Scientist: Which surface does this antibody Fv cover on the target, a translation elongation factor-like protein from unclassified Chloroflexota?

Target: MEGYQYVGVVTHYFDRIGVAVILLNDVLYVDDWVLFYGPRTEFEQQVISMQMNHQGVDRGEPGDEIAIKVDEPVREGDEVYLLLDQQQ

Starting design: VH: QVHLVQSGSELKKPGASVKVSCKASGYSFIFYAIKWVRQAPGQGLEWMGWIDMNTGKPAYAQGFTGRFVFSLDTSVDTAFLEISSLKTEDTGIYYCATEEFIVSTEDNKLDWISDVWGRGTLVTVSS VL: QSVLTQPPSASGTPGQSVNISCSGSSSNIGSDRVYWYQQLPGTAPKLLIYRNDERPSGVPDRFSGSKSDTSASLAISGLRSEDEADYYCATYDDNGSDGLFGGGTKLTVL

Here is the predicted structure of the unmutated complex.
Amino acid sequence: MEGYQYVGVVTHYFDRIGVAVILLNDVLYVDDWVLFYGPRTEFEQQVISMQMNHQGVDRGEPGDEIAIKVDEPVREGDEVYLLLDQQQ
Amino acid sequence: QVHLVQSGSELKKPGASVKVSCKASGYSFIFYAIKWVRQAPGQGLEWMGWIDMNTGKPAYAQGFTGRFVFSLDTSVDTAFLEISSLKTEDTGIYYCATEEFIVSTEDNKLDWISDVWGRGTLVTVSS
Amino acid sequence: QSVLTQPPSASGTPGQSVNISCSGSSSNIGSDRVYWYQQLPGTAPKLLIYRNDERPSGVPDRFSGSKSDTSASLAISGLRSEDEADYYCATYDDNGSDGLFGGGTKLTVL
């Protein structure tokens, strides 16, 4: 898809606090814009926070499992895409 | 460096309302909440629930879903506990505490590990 | 309705060790992480142990936690007079929405 880059997949969702765990396949930064996409999921948001290794971080690398605050519910298996035309 | 400053003690009559404030300062984490804990005189700690400081969504423990309202004013980083229709059994110390939600991705669990408490607000309800 | 049961009191002499138990069930201690809080007289509670056996920064290593099946224990070695306090075990559910405190144990240092 033009304008989108696959960066990872949701592996868990904490519904009471609105936090998704994402296994990254590519780099992702705080302030990046992402699309969550799956059978019942389609929405865009900015990454406003990120945790890795029990600490807040400002970026994640391929192979990392990160936690981010999400604006809407997500499900395991939902794909995560970086929006390339947002002028990072 | 997180500090929680709670409002002063309150003396109320049954049937009145009270609003306790909990002002947060010095925090830097986005995954955080304010939890509320009650302690009646001479008794143990009782978890009342929490409010998400990012979304303002409250969650209440069983038994606290009626007369108790958590709210948030993000413009001044202040959480509030309002108790309506006060009863004498509402007498006690009301603590607020902030806590980081730490995500353990290895087993998909949450931990509450960064823990700062206010000094407590004494609410006395008597005729 | 879930309950965490602690002895109402415990005692020890300076320099010795004491254990404070916390009994629960498969639905709380058996599936959730255990926390321990210290409440010194006239003060707010303070976190001593999280994740069953981890200590926050500033908590001395003479405080240790453990968990087995549906029970948890707080051990205090090298007991000191300043350890005289109320101690509470706690669990939170998987989503962090419901908390459960034990009834508390009053520790006396004689």
């Amino acid at each position: 898809m033009e304008g989108y880059q696959y960066v990872g997949v949701v592996t868990h969702y904490f519904d009471r606090i609105g936090v998704a765990v994402i296994l990254l396949n590519d780099v992702l930064y705080v302030d990046d814009w992402v699309l969550f996409y799956g059978p019942r999921t389609e929405f865009e948001q900015q990454v406003i926070s990120m945790q890795m290794n029990h600490q807040g971080v400002d970026r994640g690398e391929p192979g990392d499992e990160i936690a981010i605050k999400v604006d809407e519910p997500v499900r395991e298996g939902d794909e995560v895409y970086l929006l390339l035309d947002q002028q990072q | 460096q997180v500090h929680l400053v709670q409002s002063g003690s309150e003396l109320k009559k049954p049937g009145a309302s009270v609003k306790v404030s909990c002002k947060a300062s010095g925090y830097s984490f986005i995954f955080y909440a304010i939890k509320w804990v009650r302690q009646a005189p001479g008794q143990g700690l009782e978890w009342m629930g929490w409010i998400d400081m990012n979304t303002g969504k409250p969650a209440y423990a069983q038994g606290f879903t009626g007369r108790f309202v958590f709210s948030l004013d993000t413009s001044v980083d202040t959480a509030f506990l309002e108790i309506s229709s006060l009863k004498t059994e509402d007498t006690g110390i009301y603590y607020c505490a902030t806590e980081e939600f730490i995500v353990s991705t290895e087993d998909n669990k949450l931990d509450w590990i960064s823990d700062v408490w206010g000094r407590g607000t004494l609410v006395t309800v008597s005729s | 309705q879930s309950v965490l049961t602690q002895p109402p009191s415990a005692s020890g002499t300076p320099g010795q060790s004491v254990n404070i138990s916390c009994s629960g069930s498969s639905s709380n201690i058996g599936s959730d992480r255990v926390y321990w809080y210290q409440q010194l007289p006239g003060t707010a509670p303070k976190l001593l142990i999280y994740r069953n056996d981890e200590r926050p920064s500033g908590v001395p290593d003479r405080f240790s936690g453990s968990k087995s099946d549906t029970s948890a224990s707080l051990a205090i070695s090298g007991l000191r007079s300043e350890d005289e306090a109320d101690y509470y075990c706690a669990t939170y559910d998987d989503n962090g929405s419901d908390g459960l405190f034990g009834g508390g144990t009053k520790l006396t240092v004689l």

Colleague: Numbering each chain sequentially, it covers strands bearing the target's Phe14, Val19, Val21, Ala67 and Lys69, plus the loops around Arg16 and His54. All structures and outcomes here are computed, so real binding may differ.

Scientist: What's the binding outcome of heavy-chain V103S+S104N?

Colleague: A predicted reduction. Val103 packs against the target's Phe14 and Ala67, while Ser104 only grazes its His54. The mutant has no reliable pose, but serine plausibly fills that greasy spot poorly.

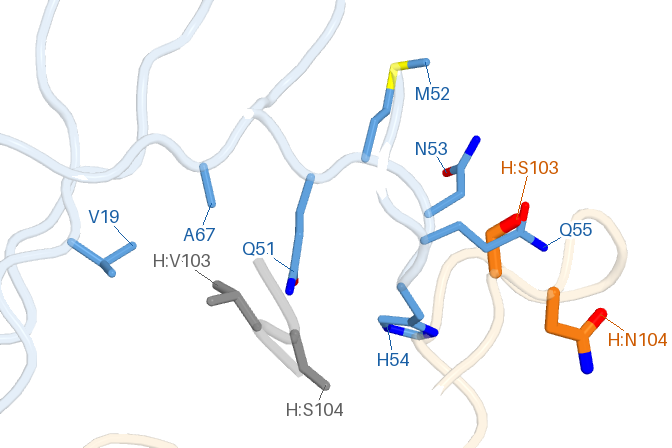
Heavy-chain V103S+S104N overlaid on the earlier pose near target Gln51, His54 and Ala67, with old side chains gray, new ones orange and target residues blue. These views use one predicted model apiece and draw its polar contacts as dashes; the text counts only contacts that most of the models share.

Scientist: Is heavy-chain W50H+S104I predicted to strengthen or weaken binding?

Colleague: To weaken it. Trp50 rests on the target's Ile17, and histidine offers less nonpolar surface. With the pose uncertain, either substitution could be responsible.

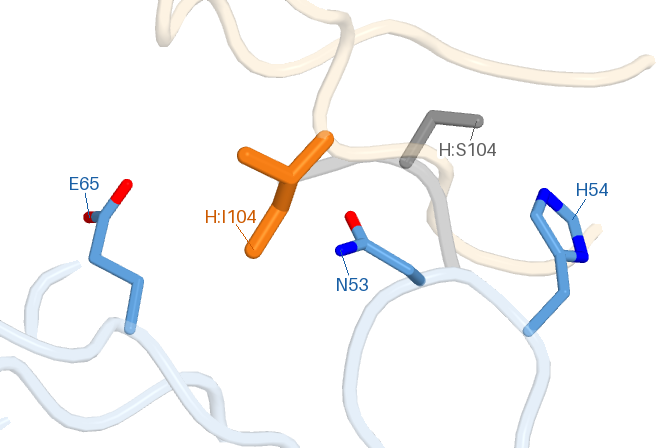
Heavy-chain S104I with target Asn53, His54 and Glu65.

Scientist: Is heavy-chain F31L+N108I harmful or helpful?

Colleague: Harmful, the predictions suggest. Phe31 lies across the target's Val19, Ala67 and Lys69, and Asn108 meets its His12. No dependable pose emerges; leucine may be too small for that patch.

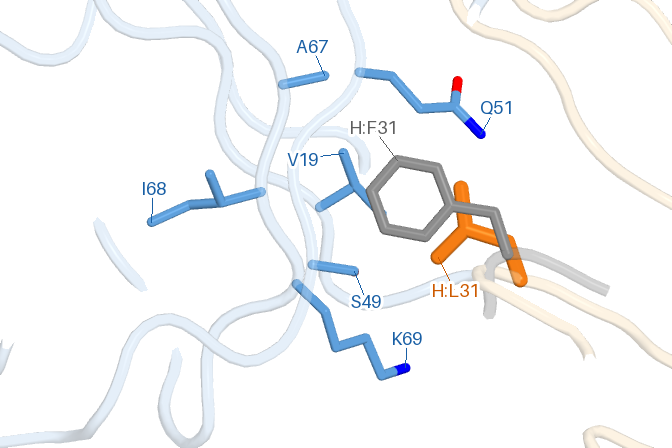
Heavy-chain F31L with target Val19, Ala67 and Lys69.

Scientist: How does heavy-chain F31L+I102T compare with the working design?

Colleague: It probably underperforms, again without a settled pose. Threonine shrinks the side chain touching the target's His54. Leu31 recurs, making it a suspect, though it never appears alone.

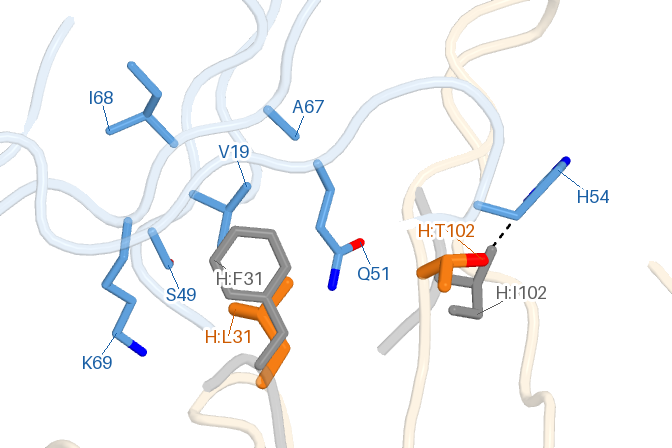
Heavy-chain F31L+I102T with target Val19, His54 and Ala67.

Scientist: What comes of heavy-chain F31W plus light-chain S97H?

Colleague: A predicted improvement, and this becomes the working design. Trp31 keeps phenylalanine's contacts, reaches the target's Met50 and hydrogen-bonds to its Ser49. His97 still touches the target's Arg16 and adds a hydrogen bond to its Asp15, although light-chain Asn95 leaves Arg16. Both new rings combine packing with hydrogen bonding, so either could help.

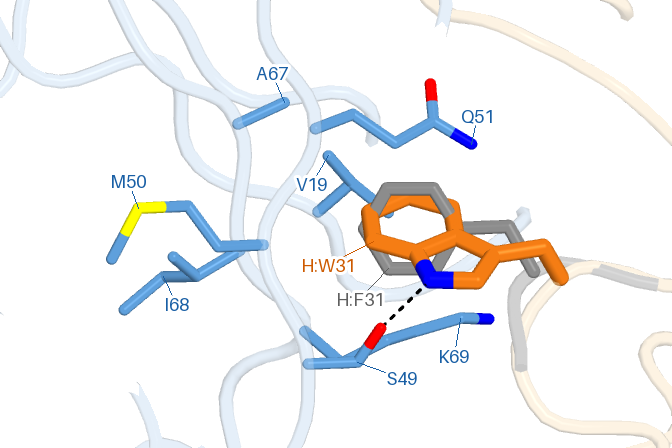
Heavy-chain F31W with target Val19, Ser49 and Met50.

Scientist: Should heavy-chain D52N plus light-chain H97S strengthen or weaken binding?

Colleague: It's predicted to weaken it greatly. Neutral Asn52 loses aspartate's salt bridge to the target's Lys69, and reverting to Ser97 gives up the bond to its Asp15. Both now merely brush the target.

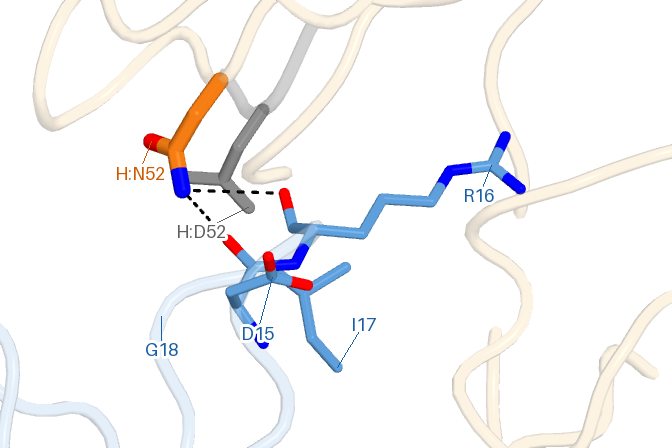
Heavy-chain D52N near target Asp15, Arg16 and Ile17, with the old binder overlaid on the new pose.

Scientist: Does heavy-chain W50F+T105R harm or help?

Colleague: It's expected to harm. Phe50 keeps the target's Arg16 but loses Ile17, while Arg105 keeps its Glu65 but loses Val21. Heavy-chain Glu106 also drops a hydrogen bond to target His54. Reduced nonpolar packing may explain it.

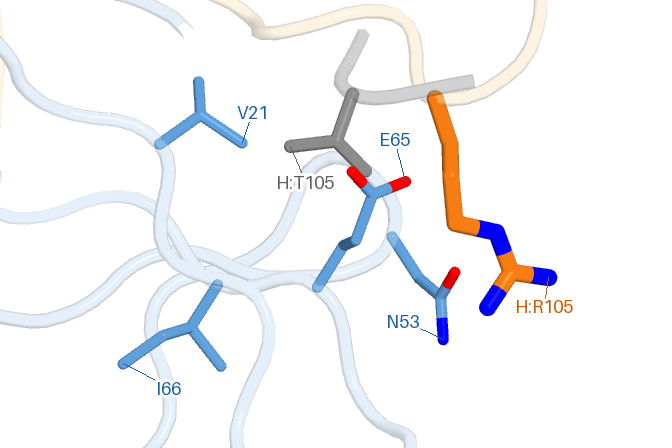
Heavy-chain T105R with target Val21 and Glu65.

Scientist: Evaluate heavy-chain I102H plus light-chain R51Q against the working design.

Colleague: It probably falls short. His102 adds a hydrogen bond to the target's His54 backbone, and light-chain position 51 only skims His54 either way. Heavy-chain Asp111 replaces Glu106 as a His54 partner. These contacts don't explain the decline.

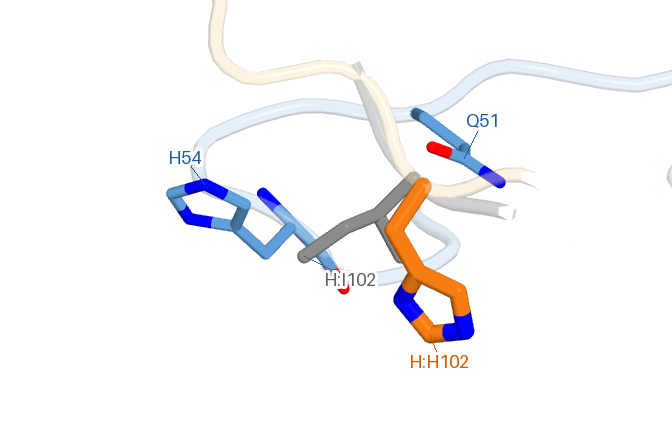
Heavy-chain I102H with target Gln51 and His54.

Scientist: What's the outcome of heavy-chain W31H+E106H?

Colleague: A large predicted reduction, with no trustworthy pose. The mutant replaces both Trp31's broad ring and the glutamate bonded to the target's His54. Histidine probably covers too little of the Val19 patch.

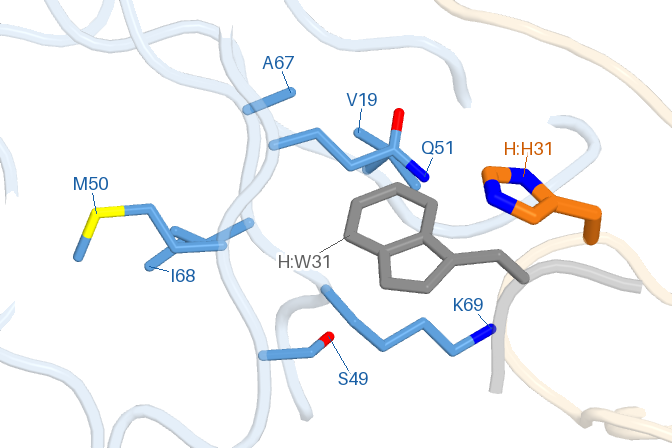
Heavy-chain W31H with target Val19, Ser49 and Ala67.

Scientist: Is heavy-chain D52I+P58W expected to strengthen or weaken binding?

Colleague: To weaken it sharply. Ile52 trades the salt bridge with target Lys69 for packing on Ile17. Pro58 has no steady contact, and tryptophan there hardly reaches the target's Arg16. As with Asn52, the missing charge may matter.

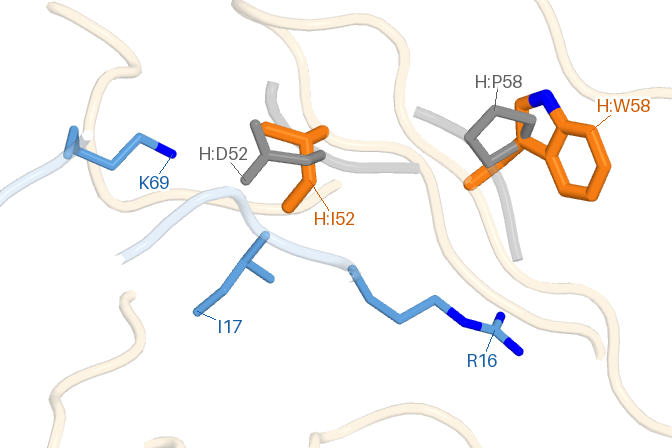
Heavy-chain D52I+P58W with target Arg16, Ile17 and Lys69.

Scientist: Is heavy-chain T55I+V103W harmful or helpful?

Colleague: Very harmful, by prediction, and the pose is unresolved. Thr55 has no consistent target contact, whereas Val103 sits against the target's Phe14 and Ala67. Tryptophan may overcrowd a site that serine underfills.

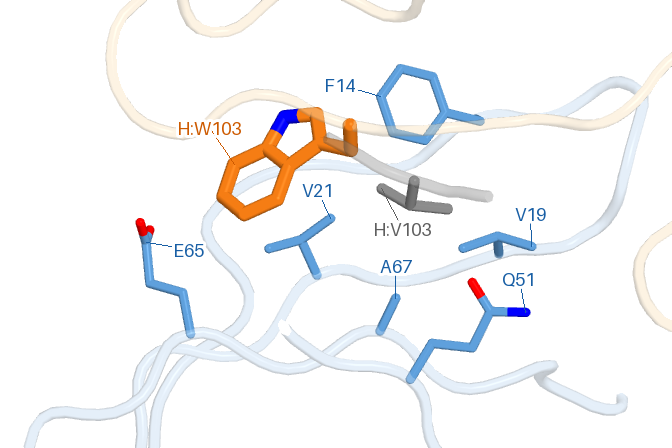
Heavy-chain V103W with target Phe14, Val19 and Ala67.

Scientist: How does heavy-chain W31H+L110M measure up?

Colleague: Probably far below the working design, with no credible pose. Flexible methionine replaces a leucine nestled against the target's Phe14 and Ile17, but His31, shared with another steep drop, is the likelier cause.

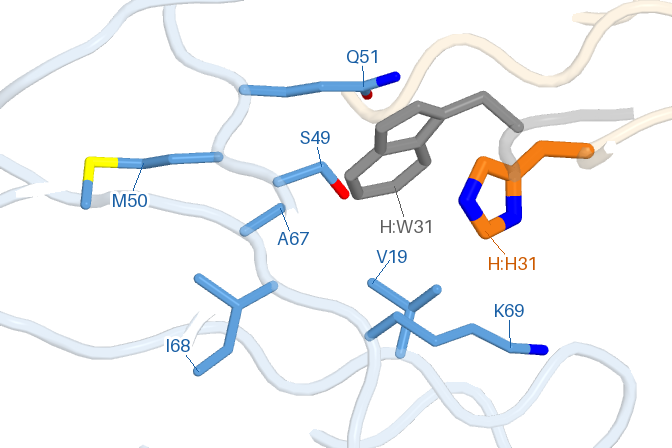
Heavy-chain W31H with target Val19, Ser49 and Lys69.

Scientist: What results from heavy-chain I102R+W112I?

Colleague: A predicted improvement, giving a new working design. Arg102 keeps packing on the target's His54 and hydrogen-bonds to its backbone; position 112 has no steady contact either way. Heavy-chain Glu99 gains a salt bridge to target Arg16, Asp111 takes over from Glu106 at His54, and Trp50 leaves Ile17. His102 makes that backbone bond too, so the wider rearrangement may matter more.

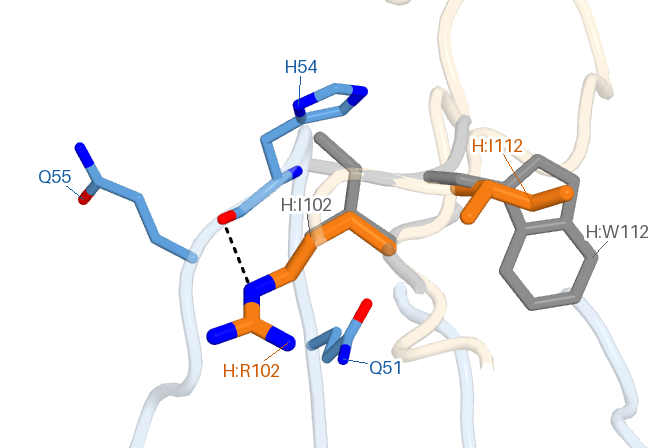
Heavy-chain I102R+W112I with target Gln51, His54 and Gln55.

Scientist: Would heavy-chain R102I+N108D strengthen or weaken binding?

Colleague: It's predicted to weaken it considerably. Ile102 still touches the target's His54 but cannot bond to its backbone, and heavy-chain Glu106 replaces Asp111 there. Asp108 stays against target His12, now carrying a charge. Either change could be costly.

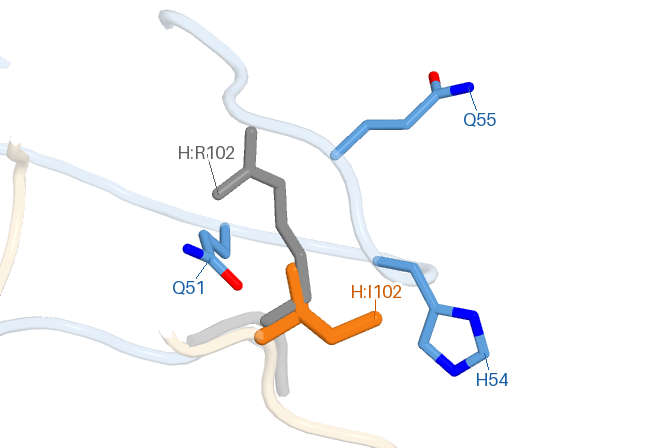
Heavy-chain R102I with target Gln51 and His54.

Scientist: Does heavy-chain R102Q+L110E help or harm?

Colleague: It's expected to harm substantially. Gln102 keeps the bond to the target's His54 backbone, and Glu110 gains a salt bridge to its Arg16. However, heavy-chain Ile30 and Trp31 lose packing on target Ser49, and Val103 on Ala67. Burying a charge against the target's Phe14 and Ile17 may outweigh the bridge.

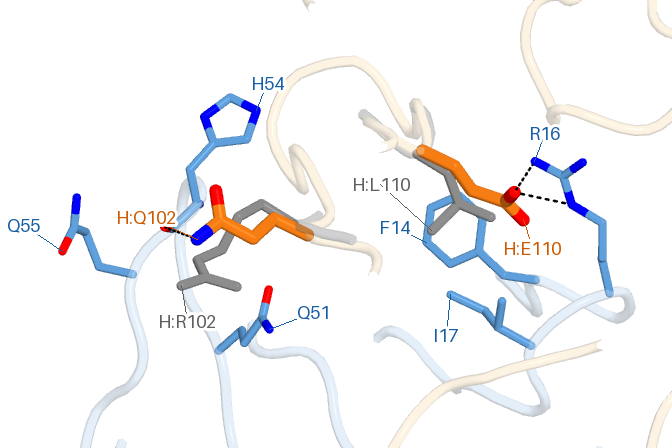
Heavy-chain R102Q+L110E with target Phe14, Arg16, Ile17 and His54.

Scientist: Evaluate heavy-chain A33G+E106T against the working design.

Colleague: It probably outperforms it by far, and is kept. Gly33 gives up faint contact with the target's Arg16 and Ile17, and Thr106 loses Glu106's backbone bond to its Asn53. Heavy-chain Thr105 now bonds to Asn53's backbone, while Arg102 and Asp111 lose their His54 hydrogen bonds. Smaller side chains may let the loops settle, though contacts hardly explain so large a gain.

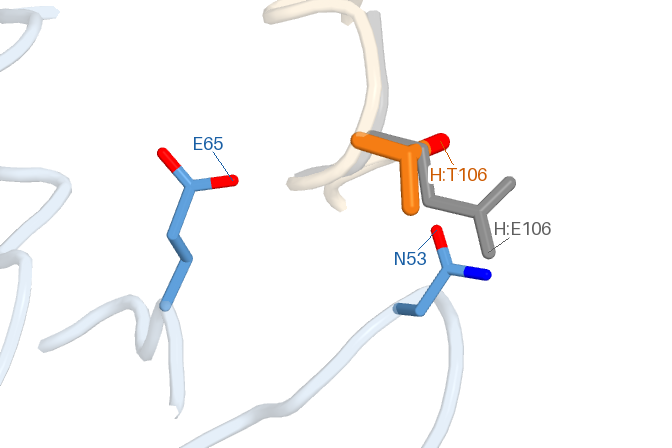
Heavy-chain E106T with target Asn53 and Glu65.

Scientist: Which design is best overall?

Colleague: That mutant, predicted to be far better than the start, with a confidently modelled interface. It carries heavy-chain F31W+A33G+I102R+E106T+W112I and light-chain S97H.

Final design: VH: QVHLVQSGSELKKPGASVKVSCKASGYSFIWYGIKWVRQAPGQGLEWMGWIDMNTGKPAYAQGFTGRFVFSLDTSVDTAFLEISSLKTEDTGIYYCATEEFRVSTTDNKLDIISDVWGRGTLVTVSS VL: QSVLTQPPSASGTPGQSVNISCSGSSSNIGSDRVYWYQQLPGTAPKLLIYRNDERPSGVPDRFSGSKSDTSASLAISGLRSEDEADYYCATYDDNGHDGLFGGGTKLTVL

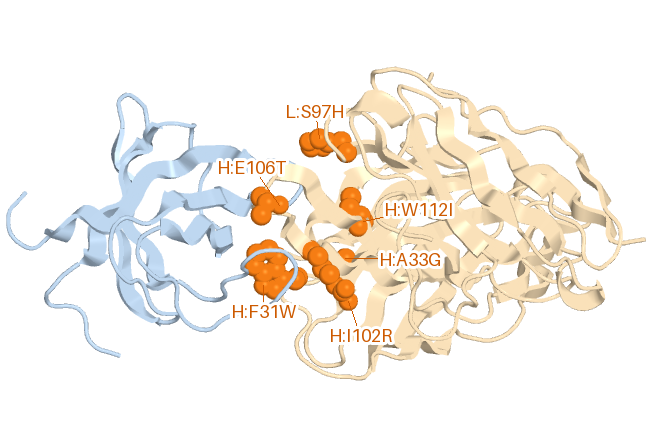
The final complex, with the target pale blue, the binder pale orange and side chains differing from the start as orange spheres.

Scientist: What does this target want from a binder?

Colleague: The predictions favor a large aromatic at heavy-chain 31, over the target's Val19 and Ala67, and aliphatic heavy-chain Val103 and Leu110 against its Phe14. Heavy-chain Arg102 and Thr105 suit the target's His54 and Val21 respectively, while heavy-chain Glu99 and light-chain His97 engage its charged Arg16 and Asp15. Small residues at heavy-chain 33 and 106 are favored together.

In the heavy chain, they disfavor shrinking position 31, polar or bulky residues at 103, charge at 110, and replacing Asp52, although its salt bridge is absent from the final interface. Since every substitution comes paired, these individual preferences remain inferences.